The target is the dinitrogenase iron-molybdenum cofactor protein from Candidatus Bathyarchaeota archaeon, possibly one domain of it. The binder is a nanobody, a single antibody domain that usually grips through three loops, CDR1 to CDR3. Structures and binding outcomes alike are computed here; nothing has been measured at the bench. Residues are numbered sequentially along each chain.

Target sequence: MPSNFCLILHAQSHGRDTLNRKKFRIAVATNEKKELEDNVSEVFGRANTFTIVQIEDGEIQGVKLIENPAATYIHGAGPIVVKELVDLKIDLIIAPQFGPGASTILEQHGVTMIKAEAGTKVREAIQDALTHVHNRS

Starting binder sequence: EVQLVESGGGLVQPGGSLRLSCTASGMDIILRRMGWYRQAPGNQRELAATINILLIPKYADSVKGRFTISRDKNTVYLQMNSLKPEDTAVYYCHLPVYPPNGPNPEYWGQGTQVTVSS

Here is the predicted structure of the unmutated complex.
């Protein structure tokens, strides 16, 4: 069973450390302005919004909505979104997929990338992501 | 209206196992801290286990190593192994006030009986 995933596992070691911290931030690429009641976007770089969830001591402490200025771009949306997420000090980002350029930059800044199926409810996507990272040994 | 519904209780011999489930209706419990409490006859209700949104559990000393709390979406489980007669109690699913000191009220299930007896 050959796997290209060995190199990716190196980049994802920060996910465990993030979950062990008392305070961290999750971003979810979302469709609308419904925050935790929203759904995962069909895209990452041109997502209409990002829902930012602040977690501390195993509790949600805050939810913030960001409208994506790059949502209507023909090209170049990915780097703009990645810079915004890095500046917001996001620890985990949930989206349906990530382009190779975005992946490289997010990995370089220690941001854990979690894929979630488009249309998944935000709360389910976050819980699935946390369960997935928790179960990794 | 919000309801928490427990299931999985019953009669079991010492050393046996049971798996309790708790499901919510009227709202979901996704990304919520949840707990299992128990009340033996003549005693006050006591914490058995909790699980936070990071899936980090906490256990009462009396059940540590024998009970495992877990969750899957809108369901919370309590796996109870190596059961002892002193584990006999009504077990309640608990959804605490959220956030702490916040506007969302706590909820309790109706309870499920666990009886450990020869």
């Amino acid at each position: 069973m050959p796997s290209n995933f060995c190199l990716i596992l190196h980049a994802q070691s920060h996910g465990r450390d993030t979950l062990n911290r008392k305070k961290f931030r999750i971003a979810v690429a979302t469709n609308e302005k419904k925050e935790l009641e929203d759904n995962v976007s069909e895209v990452f770089g041109r997502a209409n919004t990002f829902t930012i969830v602040q977690i501390e001591d195993g509790e949600i402490q805050g939810v913030k909505l960001i409208e994506n200025p790059a949502a209507t771009y023909i090209h170049g949306a990915g780097p703009i979104v990645v810079k915004e997420l890095v500046d917001l000090k996001i620890d985990l980002i949930i989206a349906p997929q990530f382009g190779p350029g975005a992946s490289t930059i997010l990995e370089q800044h220690g941001v854990t990338m979690i894929k979630a199926e488009a249309g998944t409810k935000v709360r389910e996507a976050i819980q699935d992501a946390l369960t997935h990272v928790h179960n990794r040994s | 209206e919000v309801q928490l519904v427990e299931s999985g209780g019953g009669l079991v011999q010492p050393g046996g196992s049971l798996r309790l489930s708790c499901t919510a209706s009227g709202m979901d419990i996704i990304l919520r801290r949840m707990g299992w409490y128990r009340q033996a006859p003549g005693n006050q209700r006591e914490l058995a286990a909790t699980i936070n949104i990071l899936l980090i559990p906490k256990y009462a000393d009396s059940v540590k190593g024998r009970f495992t709390i877990s969750r899957d979406k809108n369901t919370v489980y309590l796996q109870m192994n190596s059961l002892k007669p002193e584990d006999t109690a009504v077990y309640y699913c608990h959804l605490p006030v959220y956030p702490p000191n916040g506007p969302n009220p706590e909820y309790w299930g109706q309870g499920t009986q666990v009886t450990v007896s020869s």

How does the starting design sit? In the model, CDR1 and CDR2 share the work. In CDR1, the binder's Asp28 forms a salt bridge with the target's Arg123, Arg33 forms one with Glu59, and Leu31 nestles among Ile60, Arg123, Ile126 and Gln127. In CDR2, Ile53 pairs backbone to backbone with the target's Gly58, while Leu54 touches Phe24, Gly58 and Leu130. This design is the first reference, the one each trial is compared with until another replaces it.

## Trial 1: I53L + L54Q

What happens when two neighbours in CDR2 change together, Ile53 to the similar-sized Leu and greasy Leu54 to polar Gln?

Result: The pair is predicted to bind much worse, and the reference stays. Ile53 had touched the target's Ile55, Gly58 and Glu59, and Leu54 its Phe24, Gly58 and Leu130. The model finds no trustworthy placement for the new pair, so no new contacts can be read. Perhaps a polar Gln suits greasy Phe24 and Leu130 less well, but the trial cannot separate the two swaps.

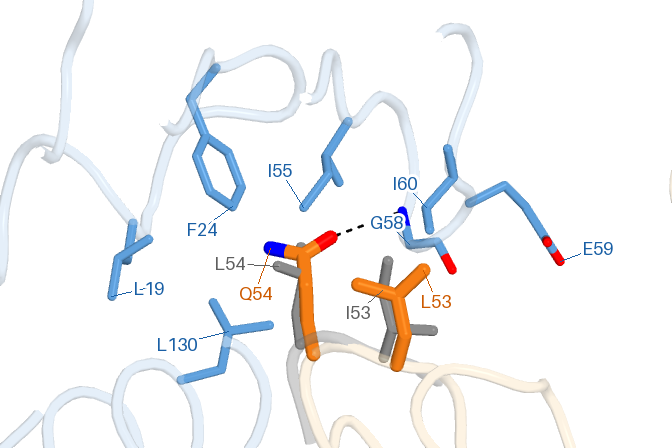
Close-up of I53L + L54Q, old side chains gray, new ones orange, and the target's Phe24, Gly58, Glu59 and Leu130 among the residues in blue. Throughout, dashed lines are the polar contacts of just the one model drawn; the discussion ignores those that don't recur across predictions.

## Trial 2: L54Q + V97P + P99Y

Now Ile53 stays. What if L54Q comes with two swaps in CDR3, Val97 to rigid Pro and Pro99 to the large aromatic Tyr?

Result: This trio is predicted to bind better, and all three swaps carry forward into a new reference. The side chain of Gln54 hydrogen-bonds to the backbone of the target's Leu19 and still touches Gly58 and Leu130. Position 97 has no steady contact before or after. Position 99 had none as Pro, whereas Tyr99 lies against Ile60, Gln61, Gly62 and Val63. The broad aromatic ring probably helps by covering more surface, though the credit belongs to the trio.

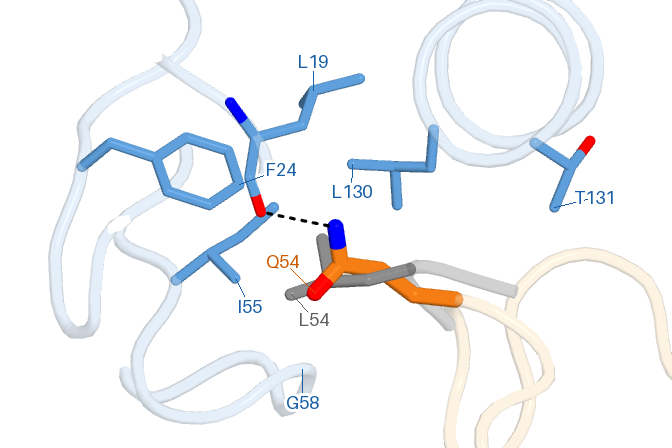
Close-up of L54Q, with the target's Leu19, Phe24, Gly58 and Leu130 among the residues drawn.

## Trial 3: L31V + Y99L

Can CDR1 and CDR3 both manage with less, Leu31 trimmed to Val and Tyr99 exchanged for non-aromatic Leu?

Result: No; the double swap is predicted to bind much worse, and the reference holds. Leu31 had filled a spot between the target's Ile60, Arg123, Ile126 and Gln127, with its backbone hydrogen-bonded to Gln127. Tyr99 had covered Ile60 through Val63. The variant's pose is too uncertain to show what replaces these contacts. Both new side chains are smaller, so lost coverage is a plausible reason, with the blame unassigned.

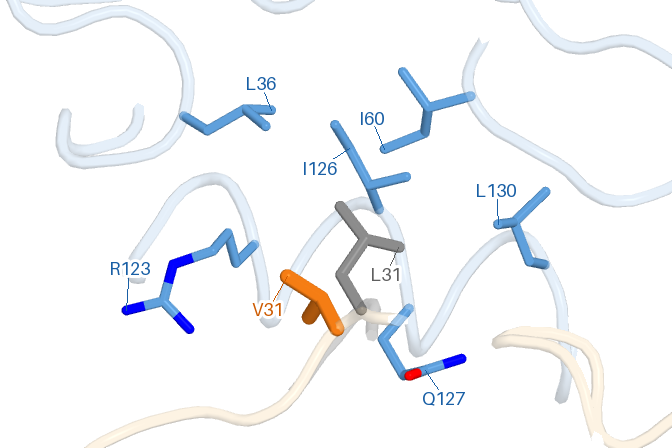
L31V laid onto the earlier design's pose, near the target's Ile60, Arg123, Ile126 and Gln127.

## Trial 4: D28L + L31F + Y99M

What if CDR1 turns greasier, with Asp28 to Leu and Leu31 to Phe, while Tyr99 in CDR3 becomes flexible Met?

Result: The triple swap is predicted to bind much worse, so the reference is unchanged. Asp28 had held the target's Arg123 through a salt bridge, and Leu31 and Tyr99 had kept the contacts just described. The model offers no dependable view of the new side chains. One likely cost is electrical: uncharged Leu cannot make a salt bridge. The other two swaps may matter just as much.

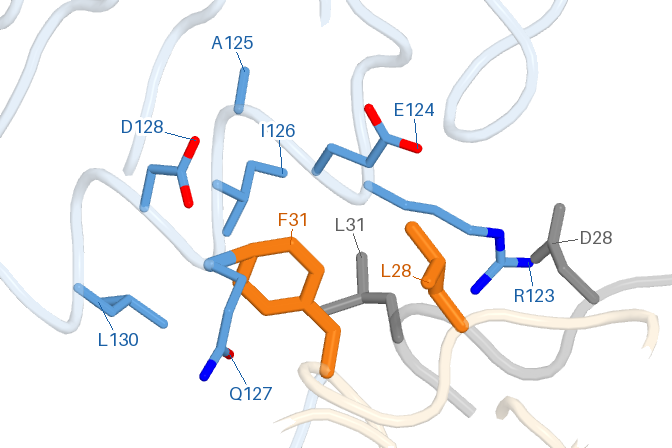
Close-up of D28L + L31F, with the target's Arg123, Ile126, Gln127 and Leu130 among the residues drawn.

## Trial 5: Q54P

A single swap in CDR2 asks a cleaner question: does position 54 need its polar Gln, or will compact Pro do?

Result: Pro is predicted to bind much worse, and Gln54 stays in the reference. Gln54 had hydrogen-bonded to the backbone of the target's Leu19 while touching Gly58 and Leu130. Pro54 keeps Gly58, loses the other two and meets His134 instead; nearby, the binder's Leu55 lets go of Thr131. The likely reason is that Pro's side chain has no polar group to replace the lost hydrogen bond.

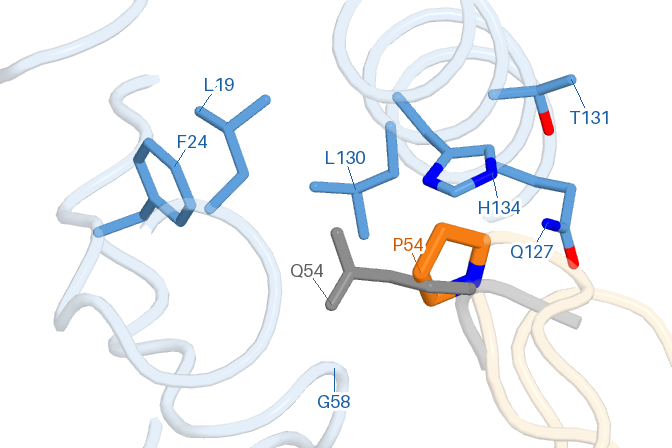
Close-up of Q54P, with the target's Leu19, Gly58, Leu130 and His134 among the residues drawn.

## Trial 6: I53L

I53L returns, this time alone and beside Gln54. Does it matter where the side chain branches when size and greasiness are the same?

Result: It does, for Leu53 is predicted to bind better, and I53L joins the reference. Both of the residue's backbone links survive, to the target's Gly58 and Gln127, as do its contacts with Gly58, Ile60 and Leu130. Contact with Glu59 passes from residue 53 to the binder's Asn52, and the binder's Arg71 loses a hydrogen bond to Gln127. This list does not clearly explain the gain; a better fit of Leu's shape is only a guess.

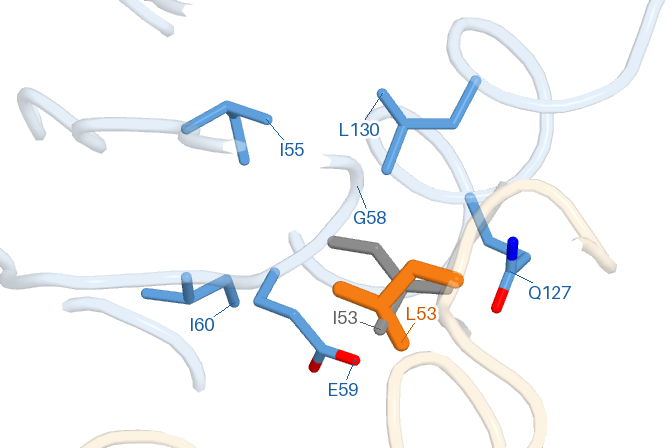
Close-up of I53L, with the target's Gly58, Glu59, Ile60, Gln127 and Leu130 among the residues drawn.

## Trial 7: L31I

Would the same kind of exchange, in reverse, be tolerated in CDR1, with Leu31 becoming Ile?

Result: Ile31 is predicted to bind much worse, and Leu31 remains. Leu31 had touched the target's Ile60, Arg123, Ile126 and Gln127, with a backbone hydrogen bond to Gln127. No reliable arrangement emerges for Ile31. Since the two side chains match in size and greasiness, shape is the likeliest difference, suggesting a snug site.

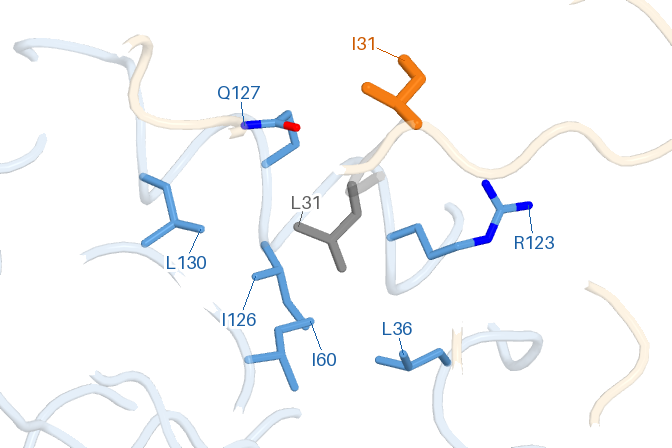
L31I laid onto the earlier design's pose, near the target's Ile60, Arg123, Ile126 and Gln127.

## Trial 8: L31Y + R33K + N104D

What if Leu31 becomes aromatic Tyr, Arg33 becomes Lys with its positive charge kept, and CDR3's Asn104 becomes negative Asp?

Result: The combination is predicted to bind much worse, leaving the reference in place. Leu31 had its greasy contacts and Gln127 link, Arg33 a salt bridge with the target's Glu59, and Asn104 only a marginal brush with Glu37. The new contacts cannot be read with confidence. Bulky Tyr may not fit where Leu sat, but three swaps moved at once.

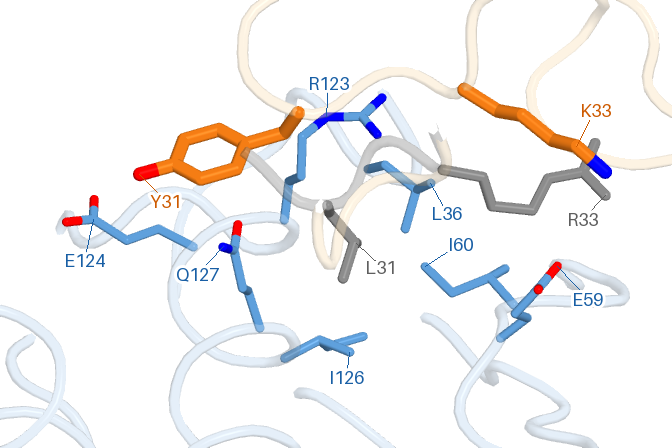
Close-up of L31Y + R33K, with the target's Glu59, Ile60, Arg123 and Gln127 among the residues drawn.

## Trial 9: Q54H

Back to position 54 in CDR2: if a polar side chain is useful there, will His serve as well as Gln?

Result: His54 is predicted to bind much worse, and Gln54 stays. Gln54 had its hydrogen bond to the target's Leu19 backbone and its contacts with Gly58 and Leu130; for His54 the model settles on no clear pose. His is also polar, so polarity alone seems insufficient, and the size and shape of Gln probably count too.

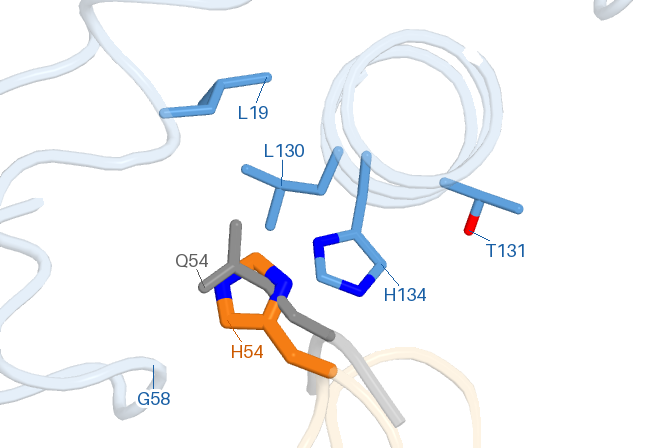
Close-up of Q54H, with the target's Leu19, Gly58, Leu130 and His134 among the residues drawn.

## Trial 10: M34A + P100R

Can swaps away from the main contacts matter? Met34 in CDR1 shrinks to Ala, and Pro100 in CDR3 becomes long, positive Arg.

Result: The pair is predicted to bind better, and both swaps enter the reference. Yet position 34 touches nothing steadily before or after, and Arg100 gives up the contact Pro100 had with the target's Gln61. Asn52 also loses Glu59, and Tyr99 loses Leu36. The contacts therefore do not explain the gain, nor can it be assigned to either swap.

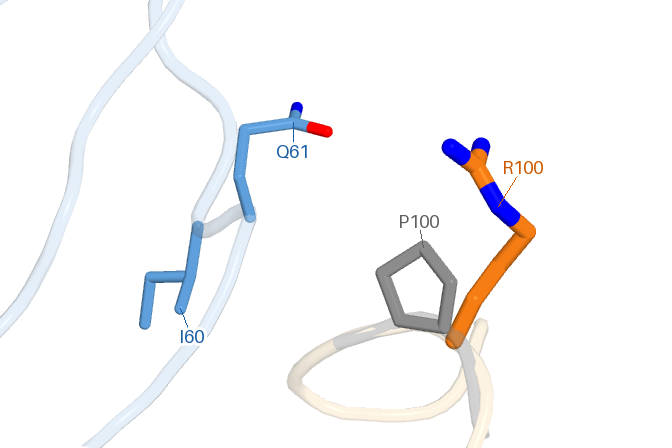
Close-up of P100R, with the target's Ile60 and Gln61.

## Trial 11: L31D + L53I

How does CDR1 take a negative charge at position 31, while Leu53 in CDR2 reverts to Ile?

Result: Together these are predicted to bind much worse, and neither is kept. Leu31 had sat against the target's Ile60 and Ile126, among others; Leu53 had held Gly58 and Gln127 through its backbone and touched Ile60 and Leu130. The variant gives no pose worth interpreting. A charged Asp is probably a poor substitute for greasy Leu beside those isoleucines, though L53I may contribute.

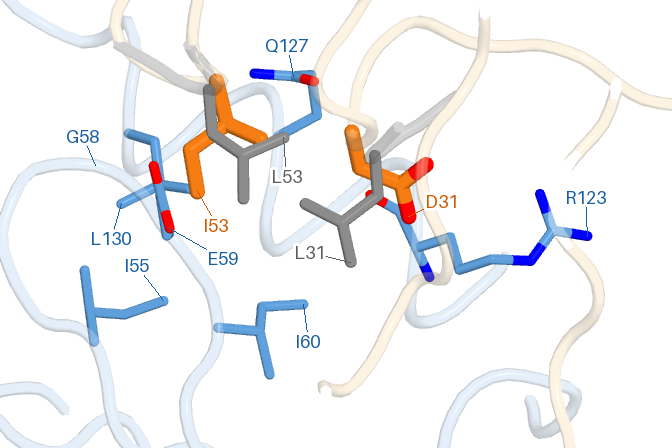
L31D + L53I laid onto the earlier design's pose, near the target's Gly58, Ile60, Arg123, Gln127 and Leu130.

## Trial 12: L53F

If greasy Leu works at position 53, does the larger, aromatic Phe work too?

Result: Phe53 is predicted to bind much worse, so Leu53 stays. Phe53 still touches the target's Gly58 and Leu130 and adds Ile55 and Glu59, but it loses Ile60 and both backbone hydrogen bonds, to Gly58 and Gln127. Leu31 loses its Gln127 link as well. Gln54 now bonds to the backbone of Gly58 instead of Leu19, and Tyr99 gains a hydrogen bond to Glu35. Phe's extra bulk probably disturbs the loop's fit, at a cost the new contacts do not repay.

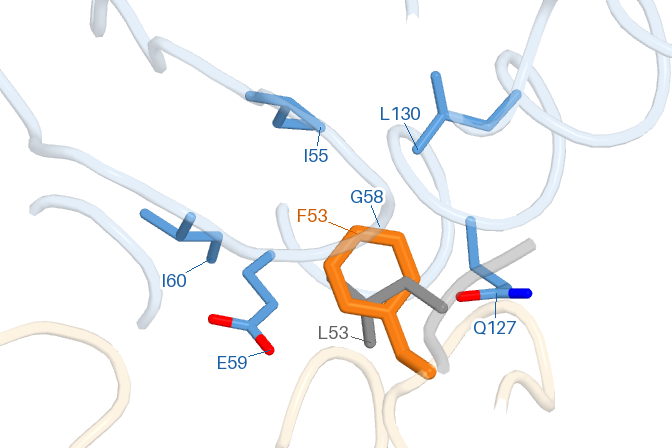
Close-up of L53F, with the target's Ile55, Gly58, Glu59, Gln127 and Leu130 among the residues drawn.

## Trial 13: D28E + L31W + Y98W

What if the charge at position 28 is kept on a longer side chain, Glu, while Leu31 and CDR3's Tyr98 both become Trp?

Result: The triple swap is predicted to bind much worse, and the reference stands. Asp28 had salt bridges with the target's Lys121 and Arg123, Leu31 its usual neighbours, and Tyr98 contacts with Leu36 and Arg123, including a hydrogen bond to Arg123. None of the replacements can be placed confidently. Two bulky Trp side chains may crowd the interface, but no single swap is isolated.

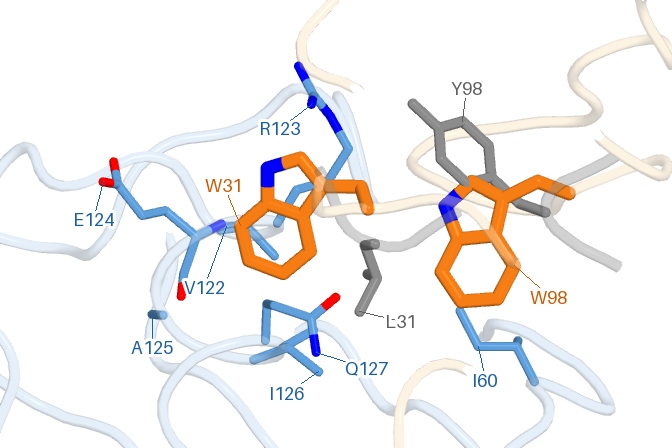
L31W + Y98W laid onto the earlier design's pose, near the target's Ile60, Arg123, Ile126 and Gln127.

## Trial 14: I30W + N52S + Y99L

One swap in each loop: Ile30 grows to Trp, Asn52 shrinks to Ser, and Tyr99 becomes Leu. Can the interface absorb all three?

Result: It is predicted to bind much worse, and the reference is retained. Ile30 had touched the target's Arg123, Glu124 and Gln127; Asn52 had hydrogen-bonded to the backbone of Asp57; Tyr99 had covered Ile60, Gly62 and Val63. What the new side chains do remains unclear. Losing Tyr99's aromatic ring may hurt, but the other swaps share the suspicion.

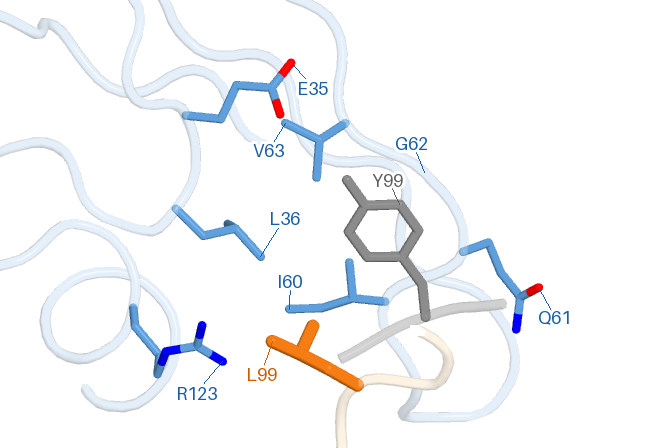
Close-up of Y99L, with the target's Leu36, Ile60, Gly62 and Val63 among the residues drawn.

## Trial 15: L31G + L53R + Y99H

Finally, what if Leu31 loses its side chain to become Gly, Leu53 becomes charged Arg, and Tyr99 becomes the smaller ring of His?

Result: This variant is predicted to bind much worse, and the reference is unchanged. Leu31 and Leu53 had both touched the target's Ile60, as had Tyr99, which also reached Gly62 and Val63. With no settled pose, the replacements' contacts are unknown. Removing greasy surface at positions 31 and 53 is a reasonable suspect, shared with Y99H.

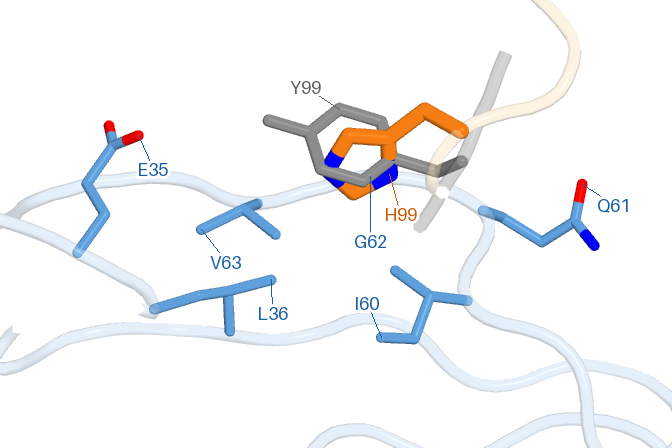
Y99H laid onto the earlier design's pose, near the target's Leu36, Ile60, Gly62 and Val63.

## What this target wants from a binder

The best design overall is the reference set in trial 10. It carries I53L, L54Q, V97P, P99Y, M34A and P100R, and is predicted to bind much better than the start.

Final binder sequence: EVQLVESGGGLVQPGGSLRLSCTASGMDIILRRAGWYRQAPGNQRELAATINLQLIPKYADSVKGRFTISRDKNTVYLQMNSLKPEDTAVYYCHLPPYYRNGPNPEYWGQGTQVTVSS

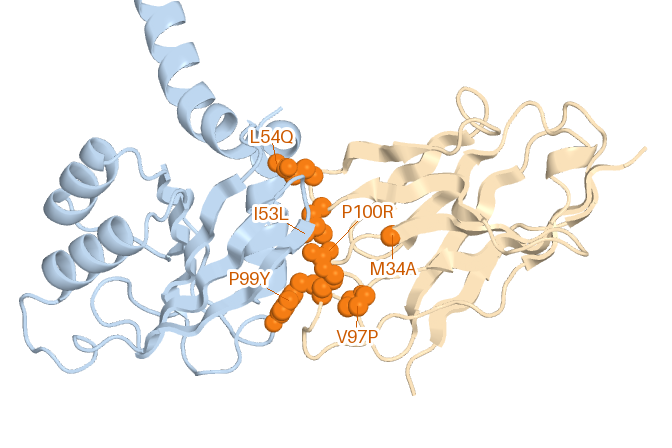
The whole final complex, target pale blue and binder pale orange, with the side chains that differ from the start as orange spheres.

What do the predictions favor? At position 31, keep Leu against the target's Ile60 and Ile126. Every replacement tried there loses badly, though only Ile was tested alone. At 53, favor Leu: it beats Ile in a direct test, and Phe fails alone. At 54, favor Gln, which reaches the Leu19 backbone; Pro and His each fail alone. Yet Gln54 and Leu53 failed together in the starting design, so the surrounding loops matter.

At 99, Tyr is the best choice seen, covering the strand around Ile60 to Val63, but Leu, Met and His were tried only alongside other swaps. The same doubt applies to keeping negative Asp28 near Lys121 and Arg123, positive Arg33 opposite Glu59, and Tyr98 beside Arg123. Each partners well in the model, and none was tested alone.

The broad advice is to place snug greasy side chains by Ile60, opposite charges by Arg123 and Glu59, and a well-shaped polar group near Leu19. Avoid extra bulk at 53 and even subtle reshaping at 31. The gain from M34A + P100R remains unexplained, a reminder that contacts alone do not tell the whole story.